Client: The target is a bacterial winged helix-turn-helix transcriptional regulator.

Its sequence is: MPDVFQILADPTRRRIVDALRDGERSVSELVQVVDIGQPGVSRQLQILEDADFVVVRPEGRRRMYALRPDRFRELSEWVTGYRAIWESRLDRLAAELDRREKKRTRSKERRP

The starting nanobody is: QLQLQESGPGLVKPSETLSLTCTVSGGSVNDFAYDWGWIRQPPGKGLEWIGDIFLRIFTSYNPSLENRVTISVDTSKNQFSLKLSSVTAADTAVYYCARADPADDRSLASDVRGQGTLVTVSS

Folding the sequences together gives this model.
Amino acid sequence: MPDVFQILADPTRRRIVDALRDGERSVSELVQVVDIGQPGVSRQLQILEDADFVVVRPEGRRRMYALRPDRFRELSEWVTGYRAIWESRLDRLAAELDRREKKRTRSKERRP
Amino acid sequence: QLQLQESGPGLVKPSETLSLTCTVSGGSVNDFAYDWGWIRQPPGKGLEWIGDIFLRIFTSYNPSLENRVTISVDTSKNQFSLKLSSVTAADTAVYYCARADPADDRSLASDVRGQGTLVTVSS
């Protein structure tokens, strides 16, 4: 299974992916937006297509490229897992601080 | 230098299949950066786009021909082919194979083209 992080580590590939965020684009449009030559854009699109990050649809003489969302869902799930770990640690800290505050208050109320 | 050369029969009978091959030299038909296609010019008429193939398997065909046309690639021979079925006299034309830049959206654009081969449909 291709590594999402390895594919997106390349700045040029990230720029191509960004350009496709809002919908399909032709190779002509991508060459104008990403500011690299057509052979370079085509090579990066091939890498993205092989790794299931994009899909291509022929339209007349155009190649129309669009994002495949599944690979980005993998990234989102990975990030979300880290947030859950962080949130759990904050909850434990808050509970411990509350427990220590109750202990301190109860100790002051006790008879000698 | 990249060169393209058409080959195939110059005479085809009506209702049969026109079959042409384009041999690529000085480059590779497997080059991801380019589309590989066929165009034709009937006698006394303008150029007509037939179809393109890229990445060996993705095809786009002229809607007026799409039910009769097949373009395919043979990477082992560095060739791509045209088959046009159920031909009539209207399919008589000079046929050209071509390499195209996928960033050039014009329907007849090509950056390299073969010399062309006349195919006559006649009984």
């Amino acid at each position: 299974m291709p590594d999402v992080f390895q594919i997106l580590a390349d700045p040029t590939r990230r720029r191509i992916v960004d350009a496709l965020r809002d919908g399909e684009r032709s190779v002509s449009e991508l060459v104008q937006v990403v500011d690299i030559g057509q052979p370079g854009v085509s090579r990066q699109l091939q890498i993205l297509e092989d790794a299931d990050f994009v899909v291509v649809r022929p339209e007349g003489r155009r190649r129309m490229y669009a994002l495949r969302p599944d690979r980005f869902r993998e990234l989102s799930e990975w990030v979300t897992g880290y947030r859950a770990i962080w949130e759990s640690r904050l909850d434990r800290l808050a509970a411990e601080l509350d427990r220590r505050e109750k202990k301190r208050t109860r100790s002051k109320e006790r008879r000698p | 230098q990249l060169q393209l050369q058409e080959s195939g029969p110059g005479l085809v009978k009506p209702s049969e299949t026109l079959s042409l091959t384009c041999t690529v030299s000085g480059g590779s038909v497997n080059d991801f950066a380019y589309d590989w296609g066929w165009i034709r010019q009937p006698p006394g008429k303008g150029l007509e786009w037939i179809g393109d193939i890229f990445l060996r398997i993705f095809t786009s065909y002229n809607p007026s021909l799409e039910n009769r046309v097949t373009i395919s690639v043979d990477t082992s021979k560095n060739q791509f082919s045209l088959k046009l079925s159920s031909v009539t006299a209207a399919d008589t034309a000079v046929y050209y194979c071509a390499r195209a830049d996928p960033a050039d959206d014009r329907s007849l654009a090509s950056d390299v083209r073969g010399q062309g081969t006349l195919v006559t449909v006649s009984s």

Consultant: All the structures and binding outcomes here are computed predictions, not measurements.

Client: The first round changes the binder's D to E at position 35 and S to H at position 60. What happens?

Consultant: Predicted affinity decreases. Originally, binder D35 in CDR1 forms a salt bridge with target R63, and binder S60 in CDR2 hydrogen-bonds to the backbone of target G60. The larger replacements may fit poorly, but the variant cannot be placed reliably, and neither swap can be blamed alone. The starting design remains the incumbent, the best so far, on which each round builds.

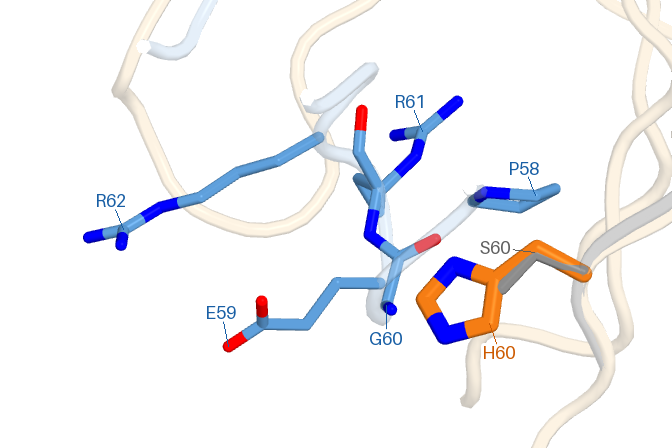
S to H at position 60, overlaid on the incumbent's pose near target P58, G60 and R61, with the old side chain gray, the new one orange and target residues blue. These views use one predicted model apiece and draw its polar contacts as dashes; the description keeps to bonds found in a majority of the models.

Client: What about A to K at position 33?

Consultant: That is expected to hurt. This CDR1 alanine rests against target P39, and its backbone hydrogen-bonds to target Q38. Lysine's contacts are uncertain, though a long, positive side chain may be unwelcome near target R43.

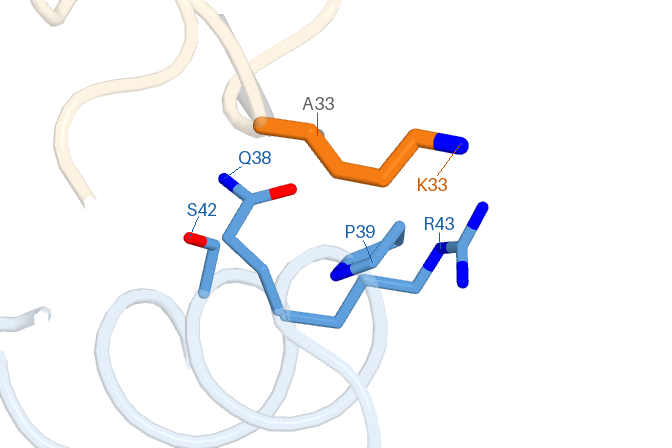
A to K at position 33, overlaid on the incumbent's pose beside target Q38, P39 and R43.

Client: And D to Y at position 101?

Consultant: The variant is predicted to bind more weakly. The CDR3 aspartate lies against target Q38. An aromatic ring may be too bulky there, but no dependable pose is available to show it.

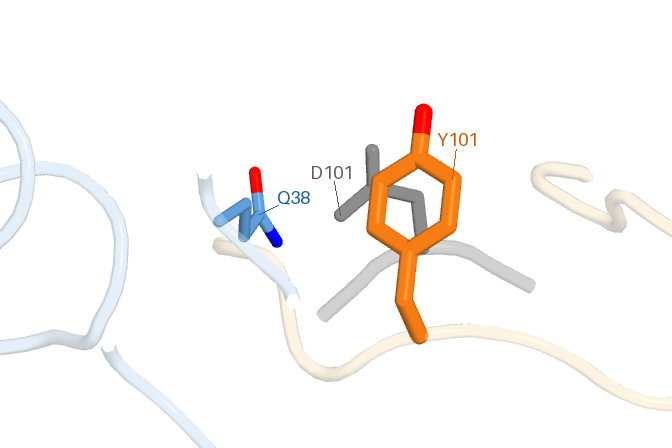
D to Y at position 101, with target Q38.

Client: How does D to S at position 105 fare?

Consultant: The modelled interface deteriorates. This CDR3 aspartate leans on target R62 and makes a salt bridge with it. Serine's placement is unclear, but losing the negative charge is a plausible cause.

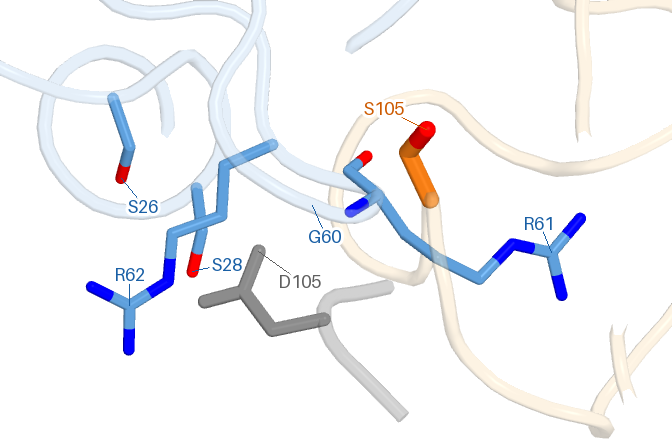
D to S at position 105, overlaid on the incumbent's pose near target S26, S28 and R62.

Client: What does L to D at position 108 do?

Consultant: Predicted affinity is about the same, so leucine stays. Either residue only grazes target R61, which suggests that this CDR3 side chain contributes little.

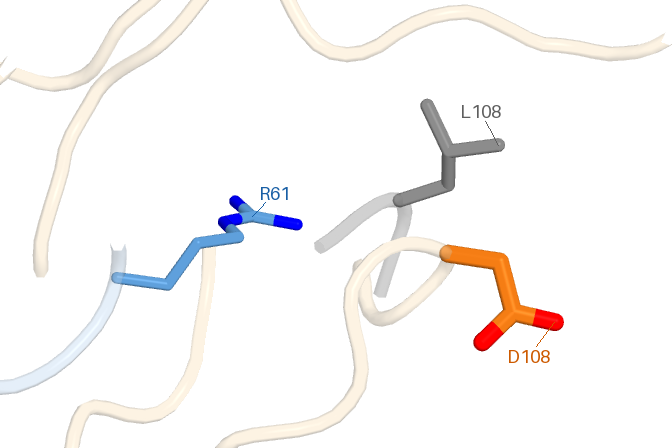
L to D at position 108, with target R61.

Client: And R to Y at position 106?

Consultant: It is expected to make little difference. The CDR3 arginine only brushes target R61, whereas tyrosine lies against target R62 and hydrogen-bonds to it. Elsewhere, binder D101 gains a hydrogen bond to target Q38. Target R61 gains contact with binder L108 and a salt bridge with binder D111, but loses its backbone hydrogen bond with binder A109. The added contacts bring no clear benefit, and the swap is not kept.

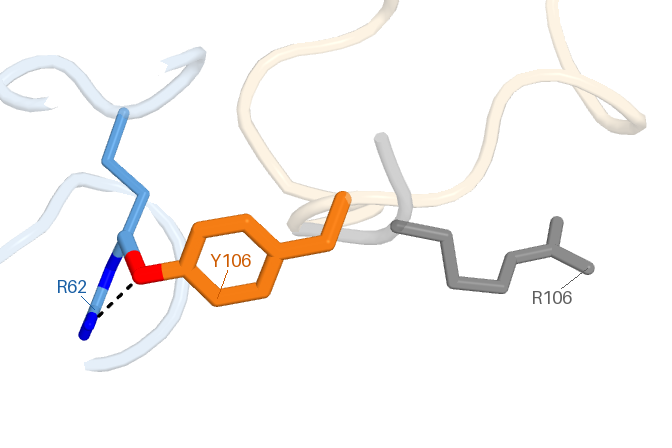
R to Y at position 106, with target R62.

Client: What about D to T at position 105?

Consultant: This is expected to be a weaker binder. Its pose is uncertain, but threonine, like serine, cannot replace the salt bridge to target R62. A hydroxyl seems a poor substitute for the charge.

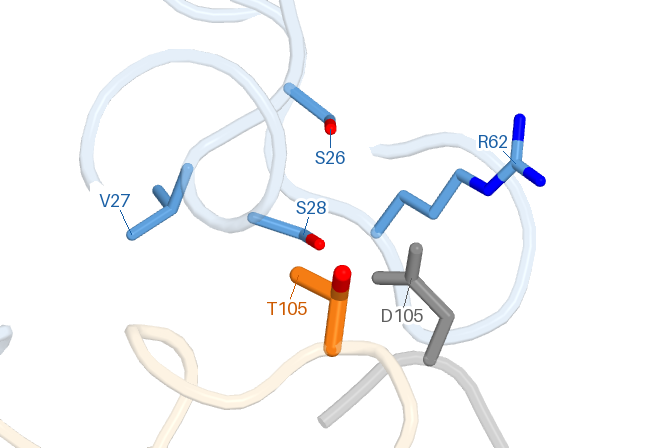
D to T at position 105, overlaid on the incumbent's pose near target S26, S28 and R62.

Client: The next round pairs F to Y at position 32 with F to I at position 58. What is the result?

Consultant: Predicted affinity increases, and both swaps enter the incumbent. In CDR1, binder F32 touches target Q46 and makes a backbone hydrogen bond to target R63. Tyrosine keeps both, settles against target S42 and L45, and hydrogen-bonds to target E49 and Y65. Its hydroxyl appears well suited to those polar neighbours. In CDR2, the swap at binder position 58 shifts contact from target V56 to target P58. The tyrosine's contacts are suggestive, but the gain belongs to the pair.

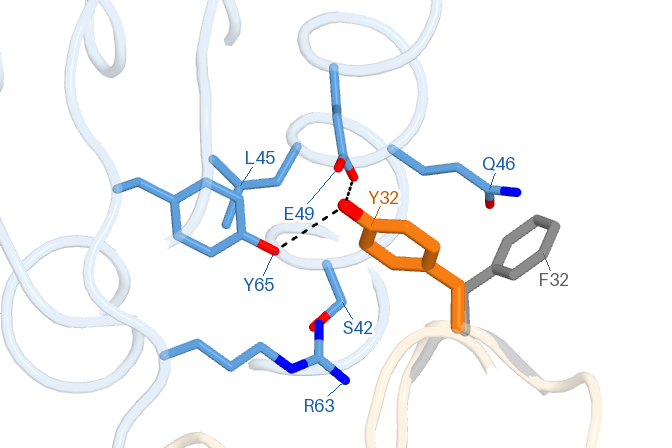
F to Y at position 32, among target S42, L45, Q46, E49, R63 and Y65.

Client: How about P to W at position 102?

Consultant: The modelled interface deteriorates sharply. This CDR3 proline nestles among target V27, Q38 and R63. The variant has no trustworthy pose, but tryptophan probably overfills that space while removing proline's restraint on the loop.

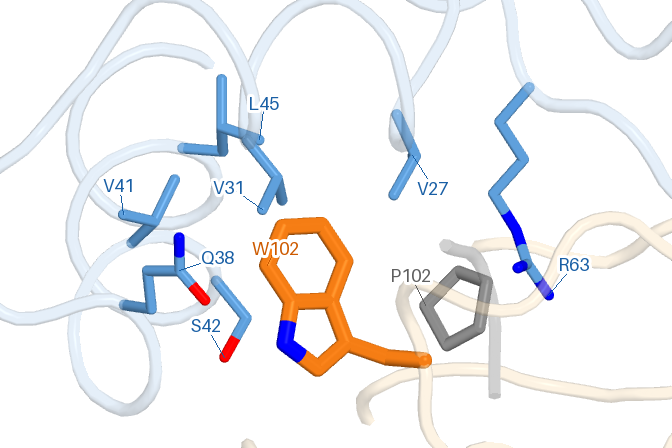
P to W at position 102, with target V27, Q38, R63 and their neighbours.

Client: And D to N at position 52 together with F to D at position 54?

Consultant: That pair is predicted to bind far more weakly. In CDR2, binder D52 forms a salt bridge with target R61, while binder F54 covers target V56, P58 and R63. The new contacts cannot be assigned. Losing the charge, the hydrophobic ring or both could be responsible.

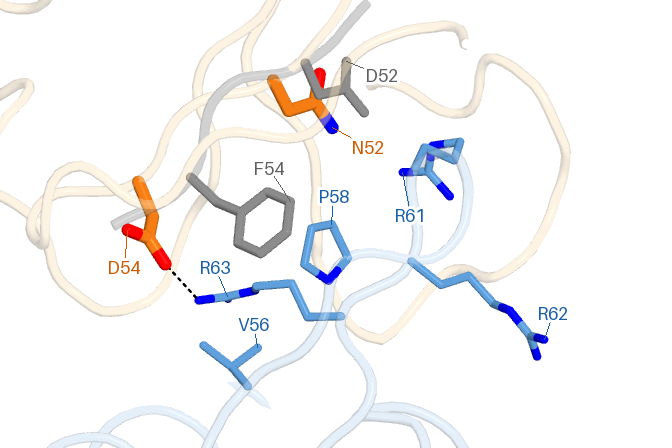
D to N at position 52 and F to D at position 54, with target V56, P58, R61 and R63.

Client: What happens with D to E at position 105?

Consultant: Predicted affinity is essentially unchanged, so aspartate stays. In this incumbent it touches target R62, though without the earlier salt bridge. Glutamate keeps that contact, reaches target S28 and hydrogen-bonds to target S26, while binder F54 loses contact with target P58. Taken with serine and threonine, this suggests that negative charge matters more here than length.

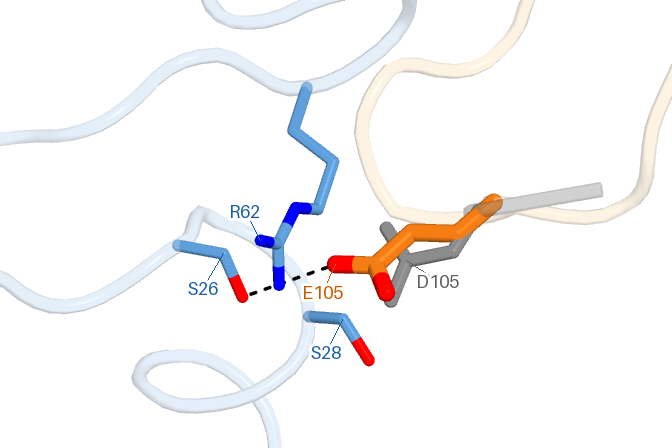
D to E at position 105, with target S26, S28 and R62.

Client: And S to P at position 107?

Consultant: The swap is expected to help, and it joins the incumbent. Both residues make the same backbone hydrogen bond to target R61, so contacts do not explain the gain. Proline may hold CDR3 closer to its bound shape.

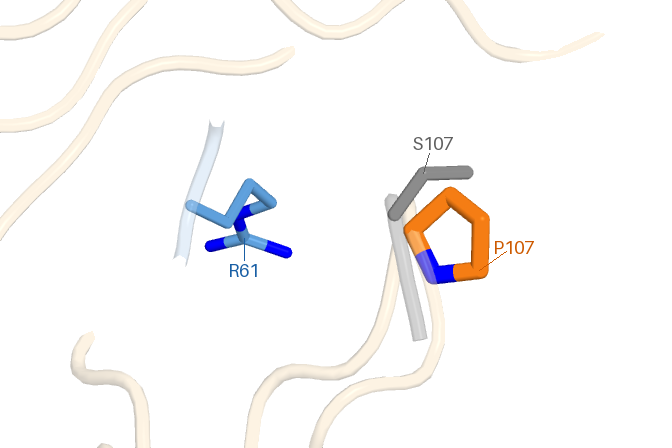
S to P at position 107, with target R61.

Client: What about Y to S at position 32 with D to E at position 101?

Consultant: Predicted affinity decreases steeply, and the pose becomes unreliable. Serine is probably too short to reproduce tyrosine's contacts with target S42, L45, Q46, E49 and Y65. Lengthening binder D101 may also disturb its hydrogen bond to target Q38. This round cannot separate the effects.

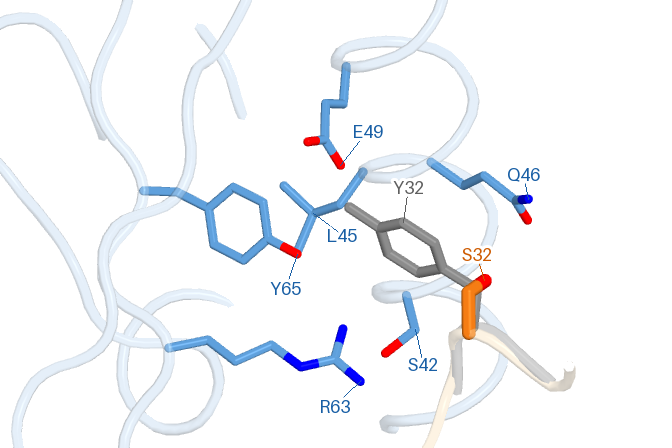
Y to S at position 32, overlaid on the incumbent's pose near target L45, Q46, E49 and Y65.

Client: And Y to R at position 32, alone?

Consultant: It is expected to be a weaker binder. Arginine retains the contact with target Q46 and the backbone bond to target R63, and adds a salt bridge to target D50. However, it gives up target S42, L45, E49 and Y65. The new charge pair apparently cannot repay the loss of the ring's fit and the hydroxyl's bonds.

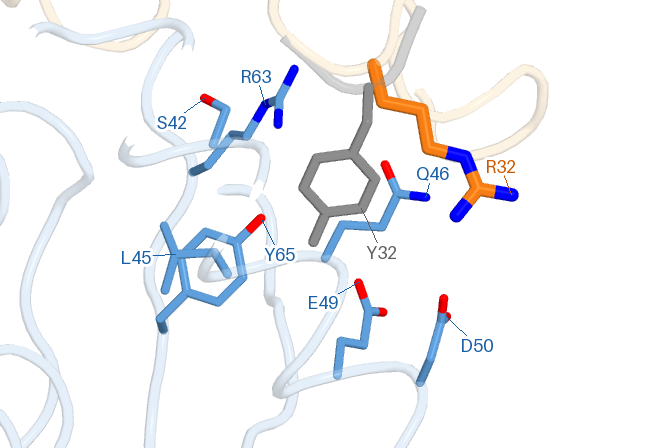
Y to R at position 32, with target Q46, E49, D50, R63 and Y65.

Client: How do A to D at position 33 and P to E at position 107 fare together?

Consultant: They are expected to hurt badly. Binder D33 still touches target P39 and gains a salt bridge to target R43, and binder E107 keeps the backbone bond to target R61. Yet binder Y32 loses its contacts with target S42 and L45 and its hydrogen bond to target E49. A shifted CDR1, a looser CDR3 or both may outweigh the new bridge.

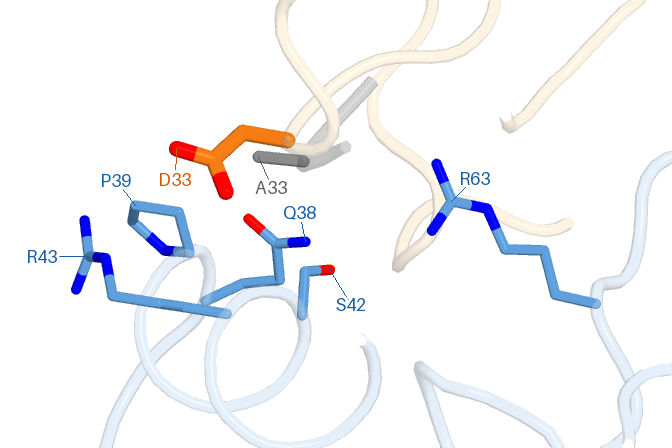
A to D at position 33, with target Q38, P39, S42 and R43.

Client: What does Y to S at position 34 do?

Consultant: The variant is predicted to bind much more weakly. This CDR1 tyrosine makes a backbone hydrogen bond to target R63, which serine could also make in principle, and the new pose is unresolved. The contacts leave the drop unexplained, though the ring may support the loop's shape.

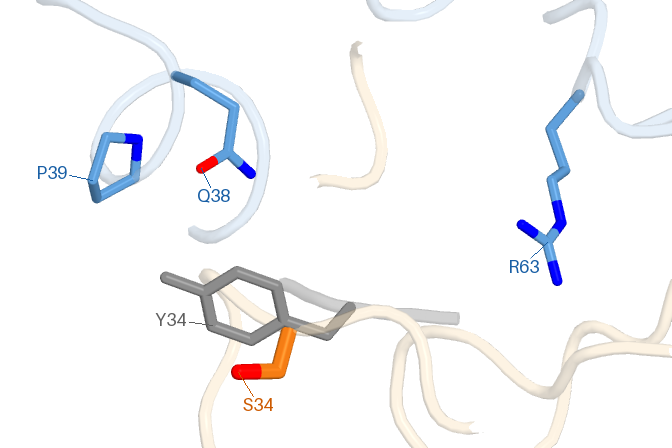
Y to S at position 34, with target Q38, P39 and R63.

Client: And L to N at position 55?

Consultant: The modelled interface improves, making this the incumbent. The CDR2 leucine only skims target E49, V56 and R63, and asparagine skims just E49. Binder F54 also loses contact with target P58, so the contacts offer no explanation. A polar residue may simply suit this edge of the interface better.

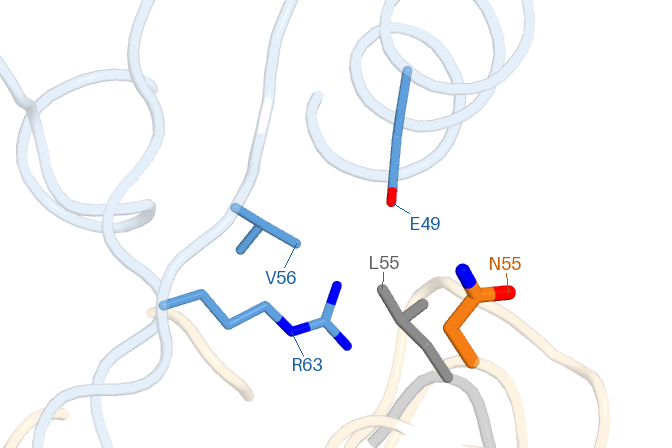
L to N at position 55, with target E49, V56 and R63.

Client: What about R to P at position 106?

Consultant: Predicted affinity decreases. Neither residue has much contact with target R61, but neighbouring binder D105 loses the hydrogen bond it now makes to target S28. Since tyrosine is tolerated here, proline's backbone restriction is the likelier cause than the loss of arginine.

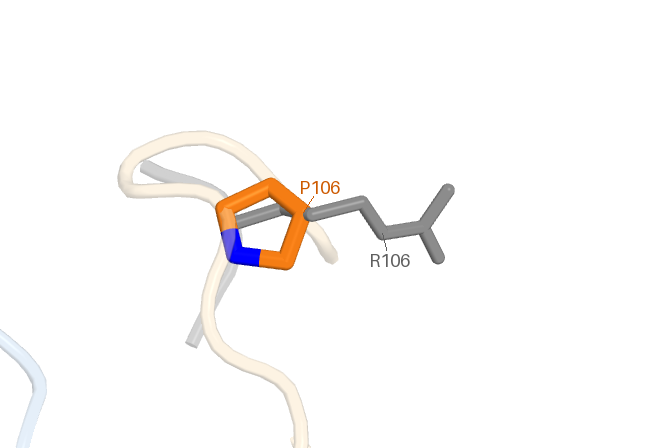
R to P at position 106, with no target residue near enough to be drawn.

Client: And D to E at position 35, by itself?

Consultant: This is expected to be a far weaker binder. Glutamate preserves the salt bridge to target R63 and also presses against that residue, so the contacts alone do not account for it. Its extra carbon may strain a closely spaced pairing, which would also fit the first round.

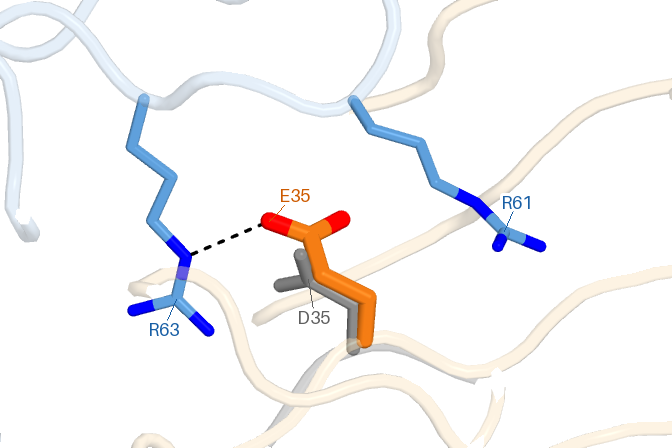
D to E at position 35, with target R61 and R63.

Client: Which design ranks highest overall?

Consultant: The one carrying F to Y at position 32, L to N at position 55, F to I at position 58 and S to P at position 107. It is predicted to bind far more tightly than the start, with a confidently modelled interface.

Its sequence is: QLQLQESGPGLVKPSETLSLTCTVSGGSVNDYAYDWGWIRQPPGKGLEWIGDIFNRIITSYNPSLENRVTISVDTSKNQFSLKLSSVTAADTAVYYCARADPADDRPLASDVRGQGTLVTVSS

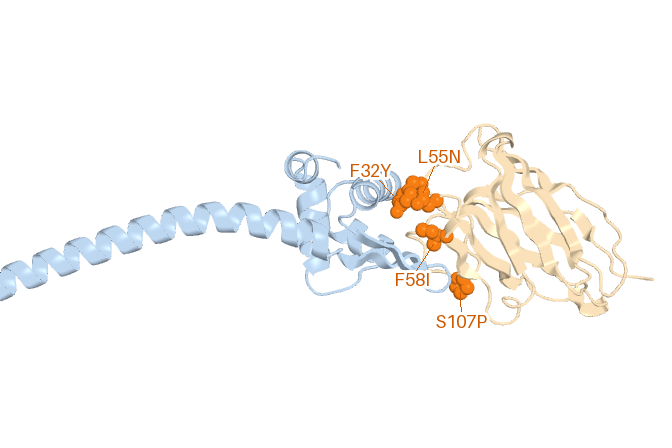
The whole final complex, with the target pale blue, the binder pale orange and side chains that differ from the start as orange spheres.

Client: So what does this target want from a binder?

Consultant: The predictions favor acidic side chains facing the target's arginines: binder D35 at target R63, binder D52 at target R61, and aspartate or glutamate at binder position 105 beside target R62. Backbone hydrogen bonds reinforce these, from binder Y32 and Y34 to target R63 and from binder P107 and A109 to target R61.

They also favor tyrosine at binder position 32, with its ring against the target helix and hydrogen bonds to target E49 and Y65. Compact binder residues A33, D101, P102 and A103 fit around target V27, Q38 and P39, while hydrophobic binder W49, F54 and I58 cover the target's strands and connecting loop. Tyrosine at binder position 34, asparagine at 55 and proline at 107 are preferred for less visible reasons.

In the binder, the predictions argue against lengthening D35, placing lysine at 33 or large rings at 101 or 102, neutralizing 105, removing the rings at 32 or 34, and putting proline at 106. They give no support to trading an existing close fit for an extra salt bridge.